# Mutational analysis of a minibinder against a flavin reductase family protein

## The target surface

The surface considered here belongs to a flavin reductase family protein from Actinomycetes. It spans a helix near the N terminus, a second helix in the middle of the chain, and several strands and loops, and it mixes hydrophobic side chains with small polar ones and arginines. All structures and binding outcomes described below are computational predictions, not measurements.

Target sequence: MIDRETFVEVMGGVCAPVTVVTATTADGRPHGCTVSSFASLSLTPPLASFALDRASSLLAHLQPGDRVGVNILSAHQQGLASTFARRGQGPGLKFDGVTWTVRAGLPYLPESAGWTAGRVERHVDGGDHVLLIVHLEEAESTSMAPLIYARRLFGTHSLLAAAS

Starting sequence of the 65-residue binder: GDETLDVFVEFDEEENLYRGDLYVYEDGDVDFYREYMEKQPDDDYSDEELEDIFENLYYFYKDNY

Computed backbone of the complex, before any changes:
């Protein structure tokens, strides 16, 4: 059995993108959550995946068939990563004071490093998390340096920072 | 149970990093976490804002790992 400290130390060393996963609730309010597990899964069909903690209030709005947006944060958006990691807030409240707009019917965070949007294909049991597989319908990459998390450090790749 | 956090943030000019030291109290135990964030050119955070940022980044870490 791998102990908790070893697991966290190893997995925290795997460089991860920092994203804000967004949804629009049935009553039209924006909701979102900071996620570091976003990954490419398939090109044909175009699939991506990410995991949500089973306690996440966002999960209720991302059932199979629901629309989902993924805002790939840029290096200057670490404040947004913090805002959308905040606990104890329901739909809409995290967006107070945030610059955002609607894109394809979903909450979009301008000046991000990238954007994907699609539909939840299915949930897969992942222990204390649920893995969501998303069929992508839209994607855009920008020239903004991506926000990266590794070993409890938020930043970007040094070559990307130097090229800007 | 409820957690209580003490957060201390310093800026390291040589590395251009904010360093957050977090003491997490739960059920009579204390754990220590250290987190880092690169300073962006236009950042102008107060001490209170940095402490809030690092508290929320701790929950990002806890919720994703």
């Amino acid at each position: 059995m791998i102990d908790r400290e070893t697991f966290v130390e190893v997995m925290g060393g795997v460089c991860a993108p920092v994203t804000v996963v967004t949804a629009t609730t049935a009553d039209g309010r924006p909701h979102g959550c900071t996620v570091s597990s976003f990954a490419s899964l398939s090109l044909t069909p175009p699939l991506a995946s990410f995991a949500l903690d089973r306690a996440s209030s966002l999960l209720a709005h991302l059932q199979p068939g629901d629309r989902v947006g993924v805002n790939i944060l840029s290096a200057h958006q670490q404040g947004l990563a913090s805002t959308f990691a905040r606990r104890g807030q329901g739909p809409g409240l995290k967006f107070d004071g945030v610059t955002w707009t609607v894109r394809a019917g979903l909450p979009y965070l301008p000046e991000s490093a990238g954007w994907t949007a699609g539909r939840v294909e299915r949930h897969v049991d992942g222990g204390d998390h649920v893995l969501l597989i998303v069929h992508l319908e839209e994607a855009e990459s920008t020239s903004m340096a991506p926000l990266i998390y590794a070993r409890r450090l938020f930043g970007t790749h040094s070559l990307l920072a130097a090229a800007s | 149970g409820d957690e209580t956090l003490d957060v201390f943030v310093e800026f390291d000019e040589e590395e251009n990093l904010y360093r957050g030291d977090l003491y997490v109290y739960e059920d009579g135990d204390v754990d220590f976490y250290r987190e880092y964030m690169e300073k962006q050119p236009d950042d102008d955070y107060s001490d209170e804002e940095l402490e809030d940022i690092f508290e929320n980044l701790y929950y990002f870490y806890k919720d994703n790992y």

All mutations are made in the binder, and each round is built on and compared with the current lead. The first lead is the starting design, which the modelling cannot place on the target with confidence.

## The binder's third strand and helix

Round 1 changes Y to H at position 36 and E to N at position 38 in the third strand, with Y to K at position 59 and D to E at position 63 in the helix. The variant ranks worse. Two tyrosines give way to more polar side chains, but neither design has a dependable pose, so no particular contact can be blamed.

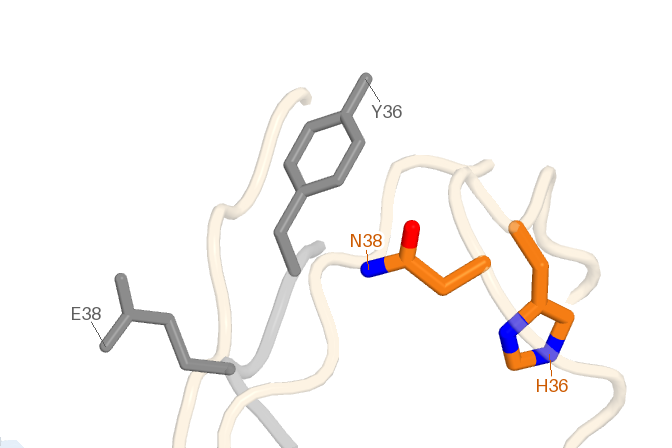
Y to H at position 36 and E to N at position 38, with the old binder overlaid on the new pose, old side chains gray, new ones orange and no target residue (blue in other close-ups) near enough to draw. Each close-up shows one of several predicted models, with close polar atoms joined by dashes; a bond that most other predictions lack is treated as absent in the text.

Round 2 combines R to K at position 34 in the strand with Y to E at position 59 and F to K at position 60 in the helix. It is inferior by the score. Replacing neighbouring rings with charges removes hydrophobic surface, a plausible cost, although the binder's placement remains uncertain.

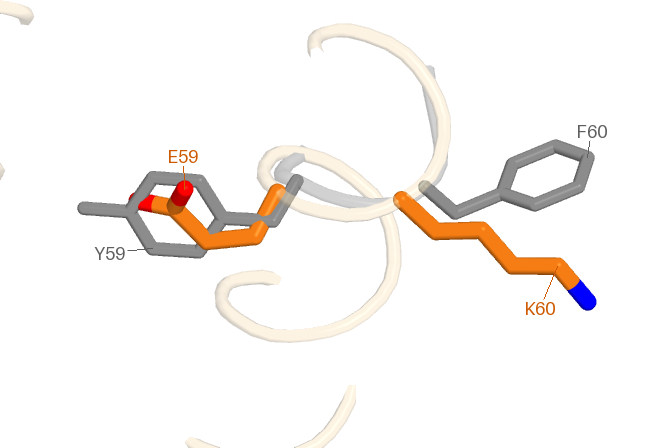
F to K at position 60 and Y to E at position 59, with the old binder overlaid on the new pose and no target residue in range.

In round 3, E to D at position 35 in the strand accompanies N to Q at position 56 and F to W at position 60 in the helix. The set is predicted to diminish binding. Each mutation keeps the chemical class while altering size, and no reliable interface emerges.

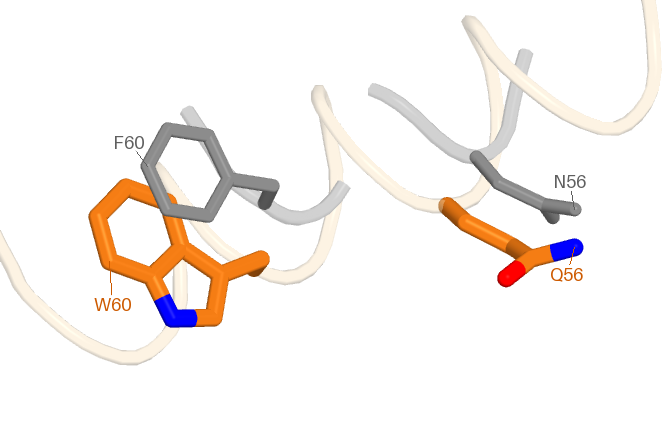
F to W at position 60 and N to Q at position 56, with the old binder overlaid on the new pose and no target residue nearby.

Round 4 introduces R to T at position 34 and E to Q at position 38 in the strand, plus D to Q at position 52 and N to Q at position 64 in the helix. It ranks worse. Three charges are neutralized together, and without a settled pose their effects cannot be traced.

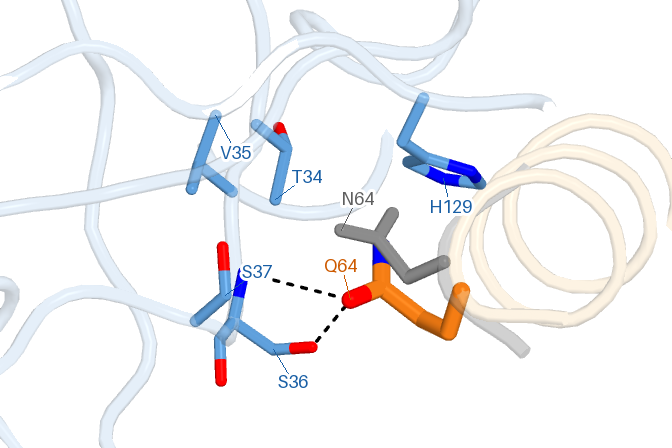
N to Q at position 64, with target T34, V35, S36, S37 and H129.

Round 5 changes Y to Q at position 65, the binder's terminal loop residue, and is inferior by the score. Since the mutation stands alone, tyrosine is preferred to glutamine here, perhaps for its broad packing surface, though neither pose is secure enough to show this.

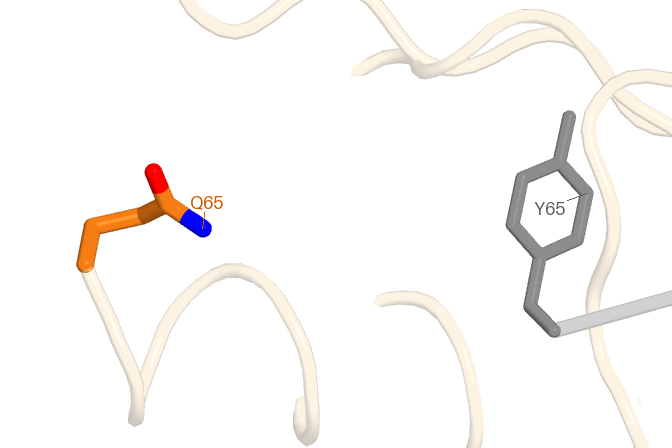
Y to Q at position 65, with the old binder overlaid on the new pose and no target residue close enough to show.

Round 6, R to N at position 34 in the strand, ranks worse. A long, positive side chain becomes short and neutral, but there are no trustworthy contacts to explain the loss. The starting design remains the lead.

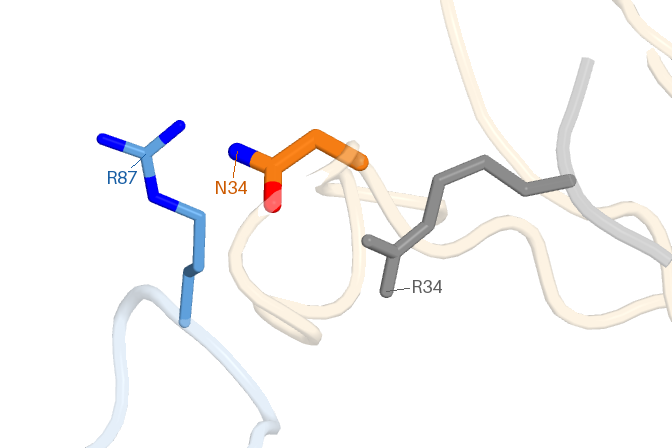
R to N at position 34, with the old binder overlaid on the new pose and target R87 drawn.

## The middle of the strand and the helix face

Round 7 changes E to Q at position 35 in the strand and is predicted to boost binding. The variant becomes the current lead, and it has a credible pose, in which binder Q35 just grazes target R152 and F154. Glutamine keeps the size of glutamate while losing the charge and gaining a hydrogen bond donor. That may suit this location, but such light contact does not itself explain the gain.

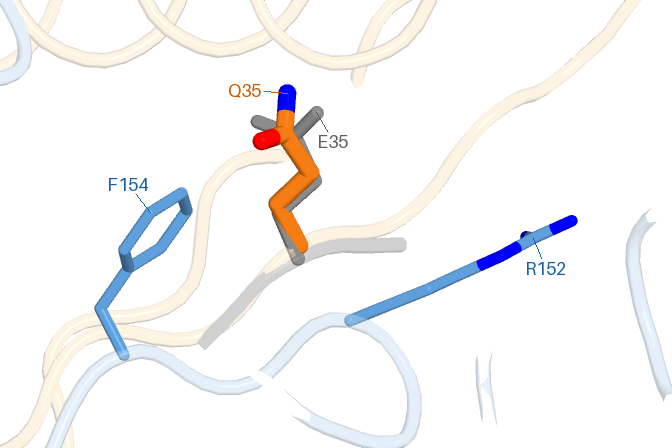
E to Q at position 35, with target R152 and F154.

Round 8 makes Y to F at position 36 in the strand, N to F at position 56 and Y to N at position 59 in the helix, and Y to R at position 65 at the terminus. It ranks far worse, and the pose becomes unreliable. In the lead, binder Y36 forms backbone hydrogen bonds with target R152 and F154 and rests against L153. Binder N56 hydrogen bonds to target S82 and lies against R86, while binder Y59 leans on target R87. Binder Y65 covers target M11, G12 and Y149 and hydrogen bonds to S36. With so much disturbed, the damage cannot be assigned to one mutation.

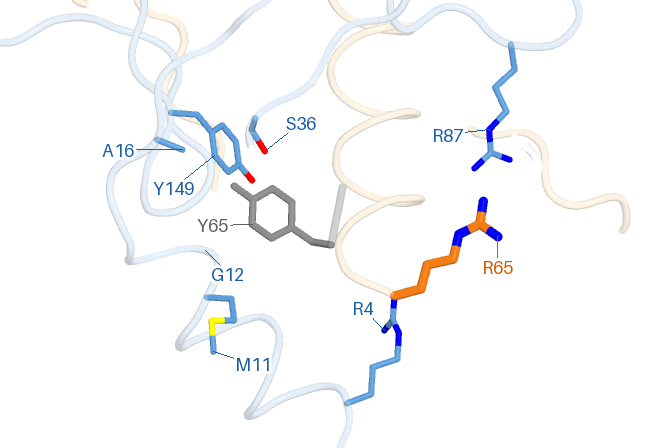
Y to R at position 65, overlaid on the earlier pose, with target residues including M11, G12, S36 and Y149.

Round 9 alters the helix with N to E at position 56, Y to L at position 61, K to L at position 62 and N to D at position 64. It is inferior by the score and has no dependable placement. Removing binder K62 might relieve repulsion from target R4. However, the ring of binder Y61 against target V8 also goes, as do the amides of binder N56 and N64, the latter bonded to the backbone of target T34 and S36. Carboxylates cannot donate hydrogen bonds as amides do, which may contribute.

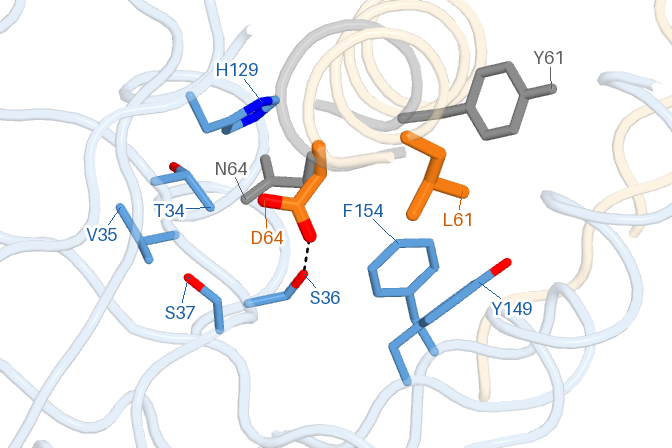
N to D at position 64 and Y to L at position 61, with target residues including T34, S36, Y149 and F154.

## The strand edge and the aromatic side chains

Round 10, E to P at position 38 in the strand, is predicted to diminish binding greatly. In the lead, binder E38 pairs backbone to backbone with target F154 and also hydrogen bonds to the backbone of T156. Proline has neither a backbone NH nor a polar side chain, and the pose is no longer secure. This lead may have nothing to compensate for those bonds.

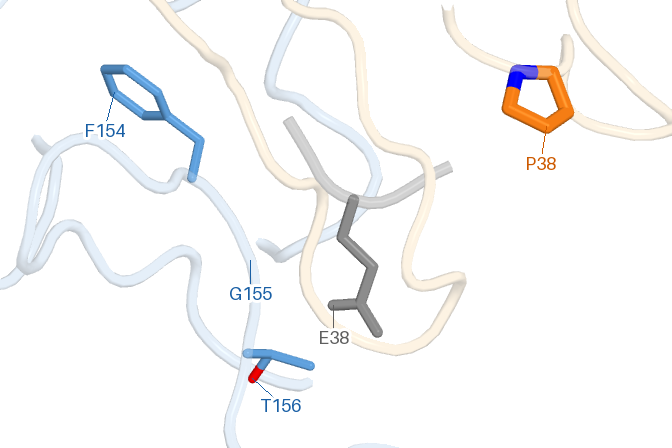
E to P at position 38, overlaid on the earlier pose, with target F154, G155 and T156.

Round 11 changes Y to F at position 61 in the helix and ranks far worse. Only a hydroxyl is removed, yet confidence in the pose disappears. Binder Y61 lies against target V8, as phenylalanine could too, so the contacts leave this result unexplained.

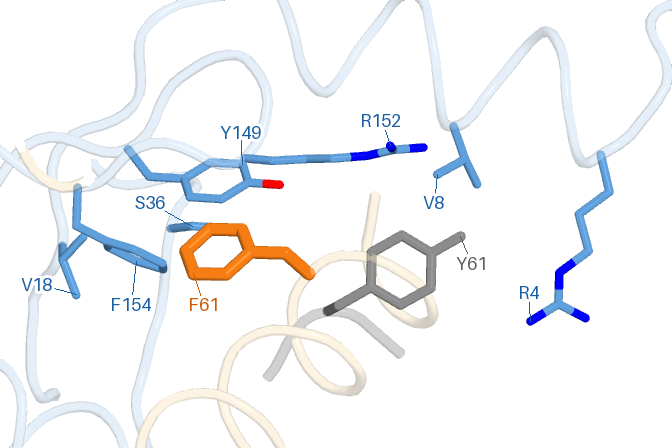
Y to F at position 61, with target residues including V8, Y149, R152 and F154.

Round 12, M to F at position 37 in the strand, is about level by the score and is not kept. Both side chains sit against target Q78 and F154, suggesting that either hydrophobic shape fits. Nearby, binder E38 loses its bond to the backbone of target T156.

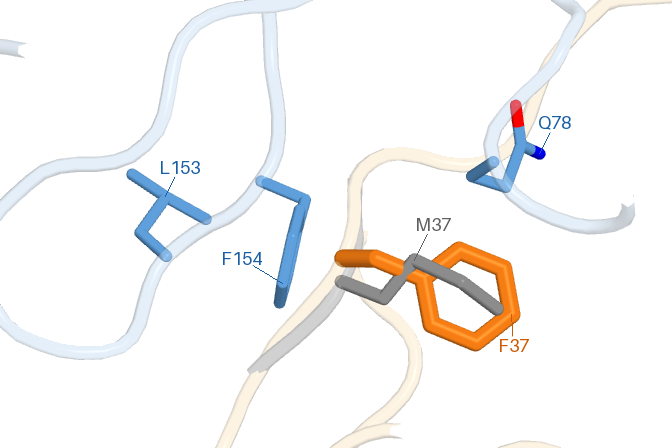
M to F at position 37, with target Q78, L153 and F154.

Round 13 changes F to W at position 60 in the helix and is far inferior by the score. Binder F60 nestles among target T34, S36, Y149 and F154, whereas the tryptophan variant cannot be placed reliably. The larger ring probably overfills this space.

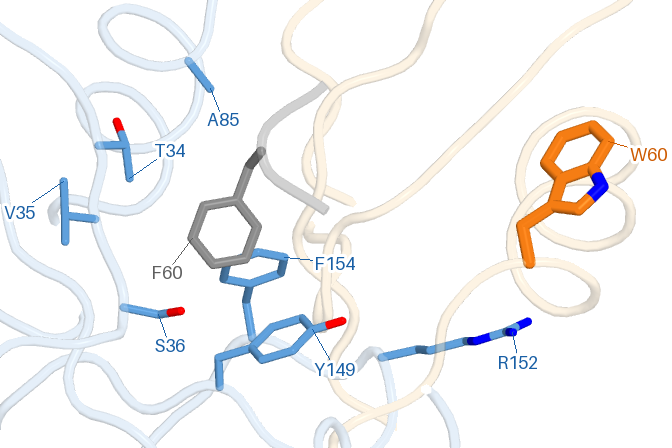
F to W at position 60, overlaid on the earlier pose, with target residues including T34, S36, Y149 and F154.

Round 14 joins M to F at position 37 and E to P at position 38 in the strand with I to L at position 53 in the helix. It ranks far better, and all three pass into the current lead. Binder F37 retains the packing on target Q78 and F154, and binder L53 keeps a backbone hydrogen bond to target S82, though it no longer packs there. Binder P38 trades the glutamate's bonds for a backbone hydrogen bond to target Q78 and nonpolar contact with L153 and F154.

The neighbours shift as well. Binder Q35 now rests on target Y149 and hydrogen bonds to it and to the backbone of R152. Binder Y36 loses its backbone bond to target F154, binder Q40 its contact with target A75, and binder D43 its bond to target Q78. The strand appears to settle into an arrangement that accommodates proline. Because the first two mutations give no gain singly and the third is never tested alone, the credit belongs to the combination.

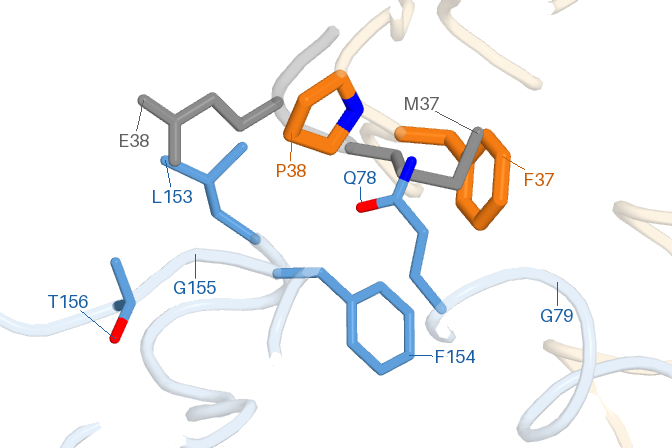
E to P at position 38 and M to F at position 37, with target residues including Q78, L153 and F154.

## Where strand and helix meet the target

Round 15 makes F to Y at position 37 in the strand, with N to P at position 56, L to M at position 57 and D to V at position 63 in the helix. The predicted loss of binding is large, and no firm pose remains. In the lead, binder D63 sits near the like charge of target D53, but it forms a salt bridge with R87 and a backbone hydrogen bond to H129. Valine cannot make that bridge, and proline may bend the helix where binder N56 meets target S82 and R86. The other two mutations alter side chains touching target F154, so several causes are possible.

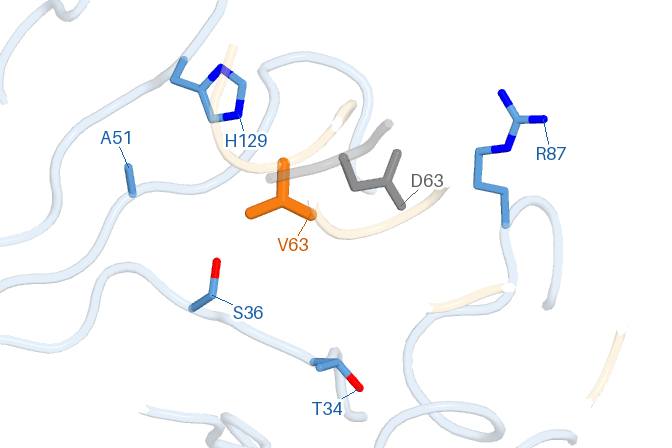
D to V at position 63, with target residues including T34, S36, R87 and H129.

Round 16 combines E to K at position 3 in a loop, F to Y at position 32 and Y to F at position 33 in the strand, and Y to F at position 61 in the helix. It is superior by the score and becomes the current lead. Positions 3 and 32 have no persistent target contact before or after. Binder F33 gives up a hydrogen bond to target Y149 but stays against R152. Binder F61 loses a hydrogen bond to target R152 while extending its packing from V8 and R152 to G12 and Y149. Elsewhere, binder L17 loses touch with target L153.

Closer nonpolar packing may repay the lost bonds. The same mutation at position 61 ranks far worse in round 11, however, so any benefit depends on the surrounding sequence, and none of the four is isolated here.

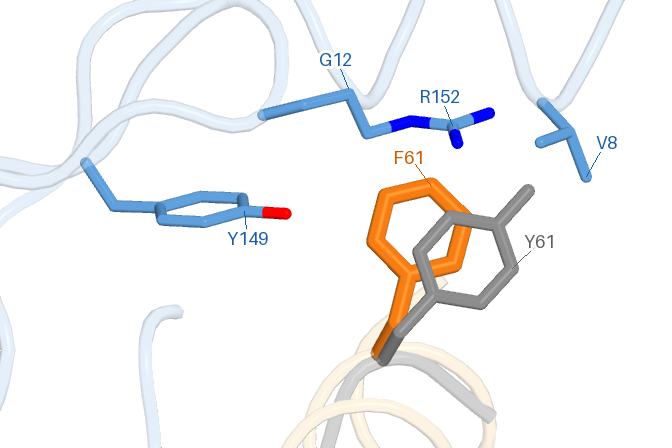
Y to F at position 61, with target V8, G12, Y149 and R152.

Round 17, L to W at position 57 in the helix, ranks far worse and is discarded. Binder L57 fits against target S82 and F154, and with tryptophan the pose becomes doubtful. Crowding is the likely reason.

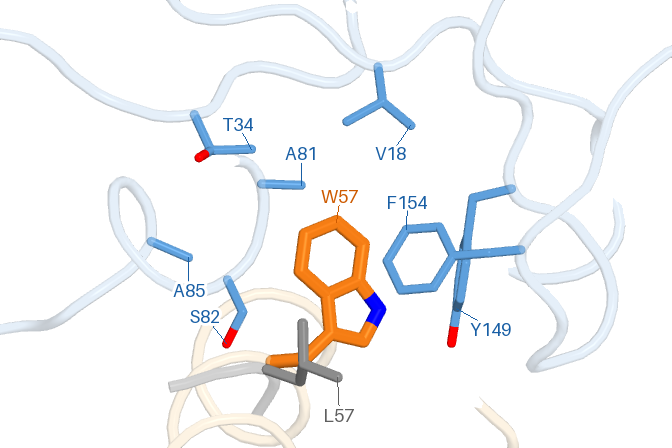
L to W at position 57, with target residues including A81, S82, A85 and F154.

## The assembled interface

The best design overall comes from round 16 and carries the mutations of rounds 7, 14 and 16. It ranks far better than the start, and its interface is predicted with confidence.

Its sequence is: GDKTLDVFVEFDEEENLYRGDLYVYEDGDVDYFRQYFPKQPDDDYSDEELEDLFENLYYFFKDNY

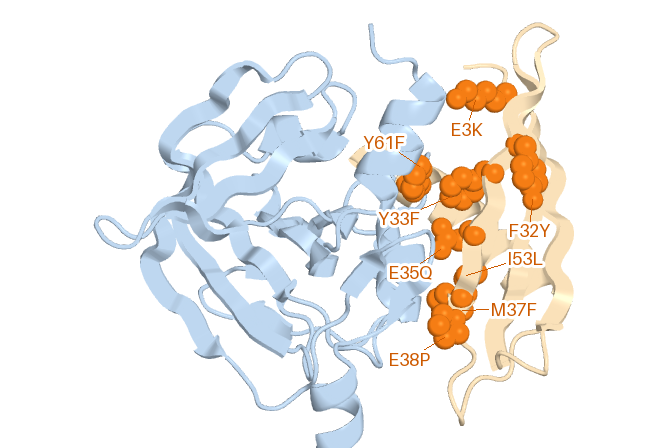
The whole final complex, with the target pale blue, the binder pale orange and side chains that differ from the start as orange spheres.

The predictions favor a binder that lays a strand along target R152 to F154 and a helix beside it. On the binder's strand, they favor neutral glutamine at position 35 to hydrogen bond with target Y149 and R152, backbone pairing at position 36, and a hydrophobic side chain at position 37 against target Q78 and F154. Proline at position 38 is favored only in company, here with binder F37 and L53.

On the binder's helix, the predictions favor leucine at position 57 and phenylalanine at position 60, both against target F154. They also favor rings at positions 61 and 65 over target V8, M11, G12 and Y149, with the choice of phenylalanine or tyrosine at position 61 depending on context. In the model, binder D52 and D63 form salt bridges with target R86 and R87, binder N56 and Y59 rest on those same arginines, and the amide of binder N64 meets the backbone of target T34 and S36. These latter roles rest on contacts and combined mutations rather than single tests.

The predictions argue against tryptophan at position 57 or 60, against trading the terminal tyrosine for glutamine, and against assuming that a mutation behaves the same way once its neighbours have changed.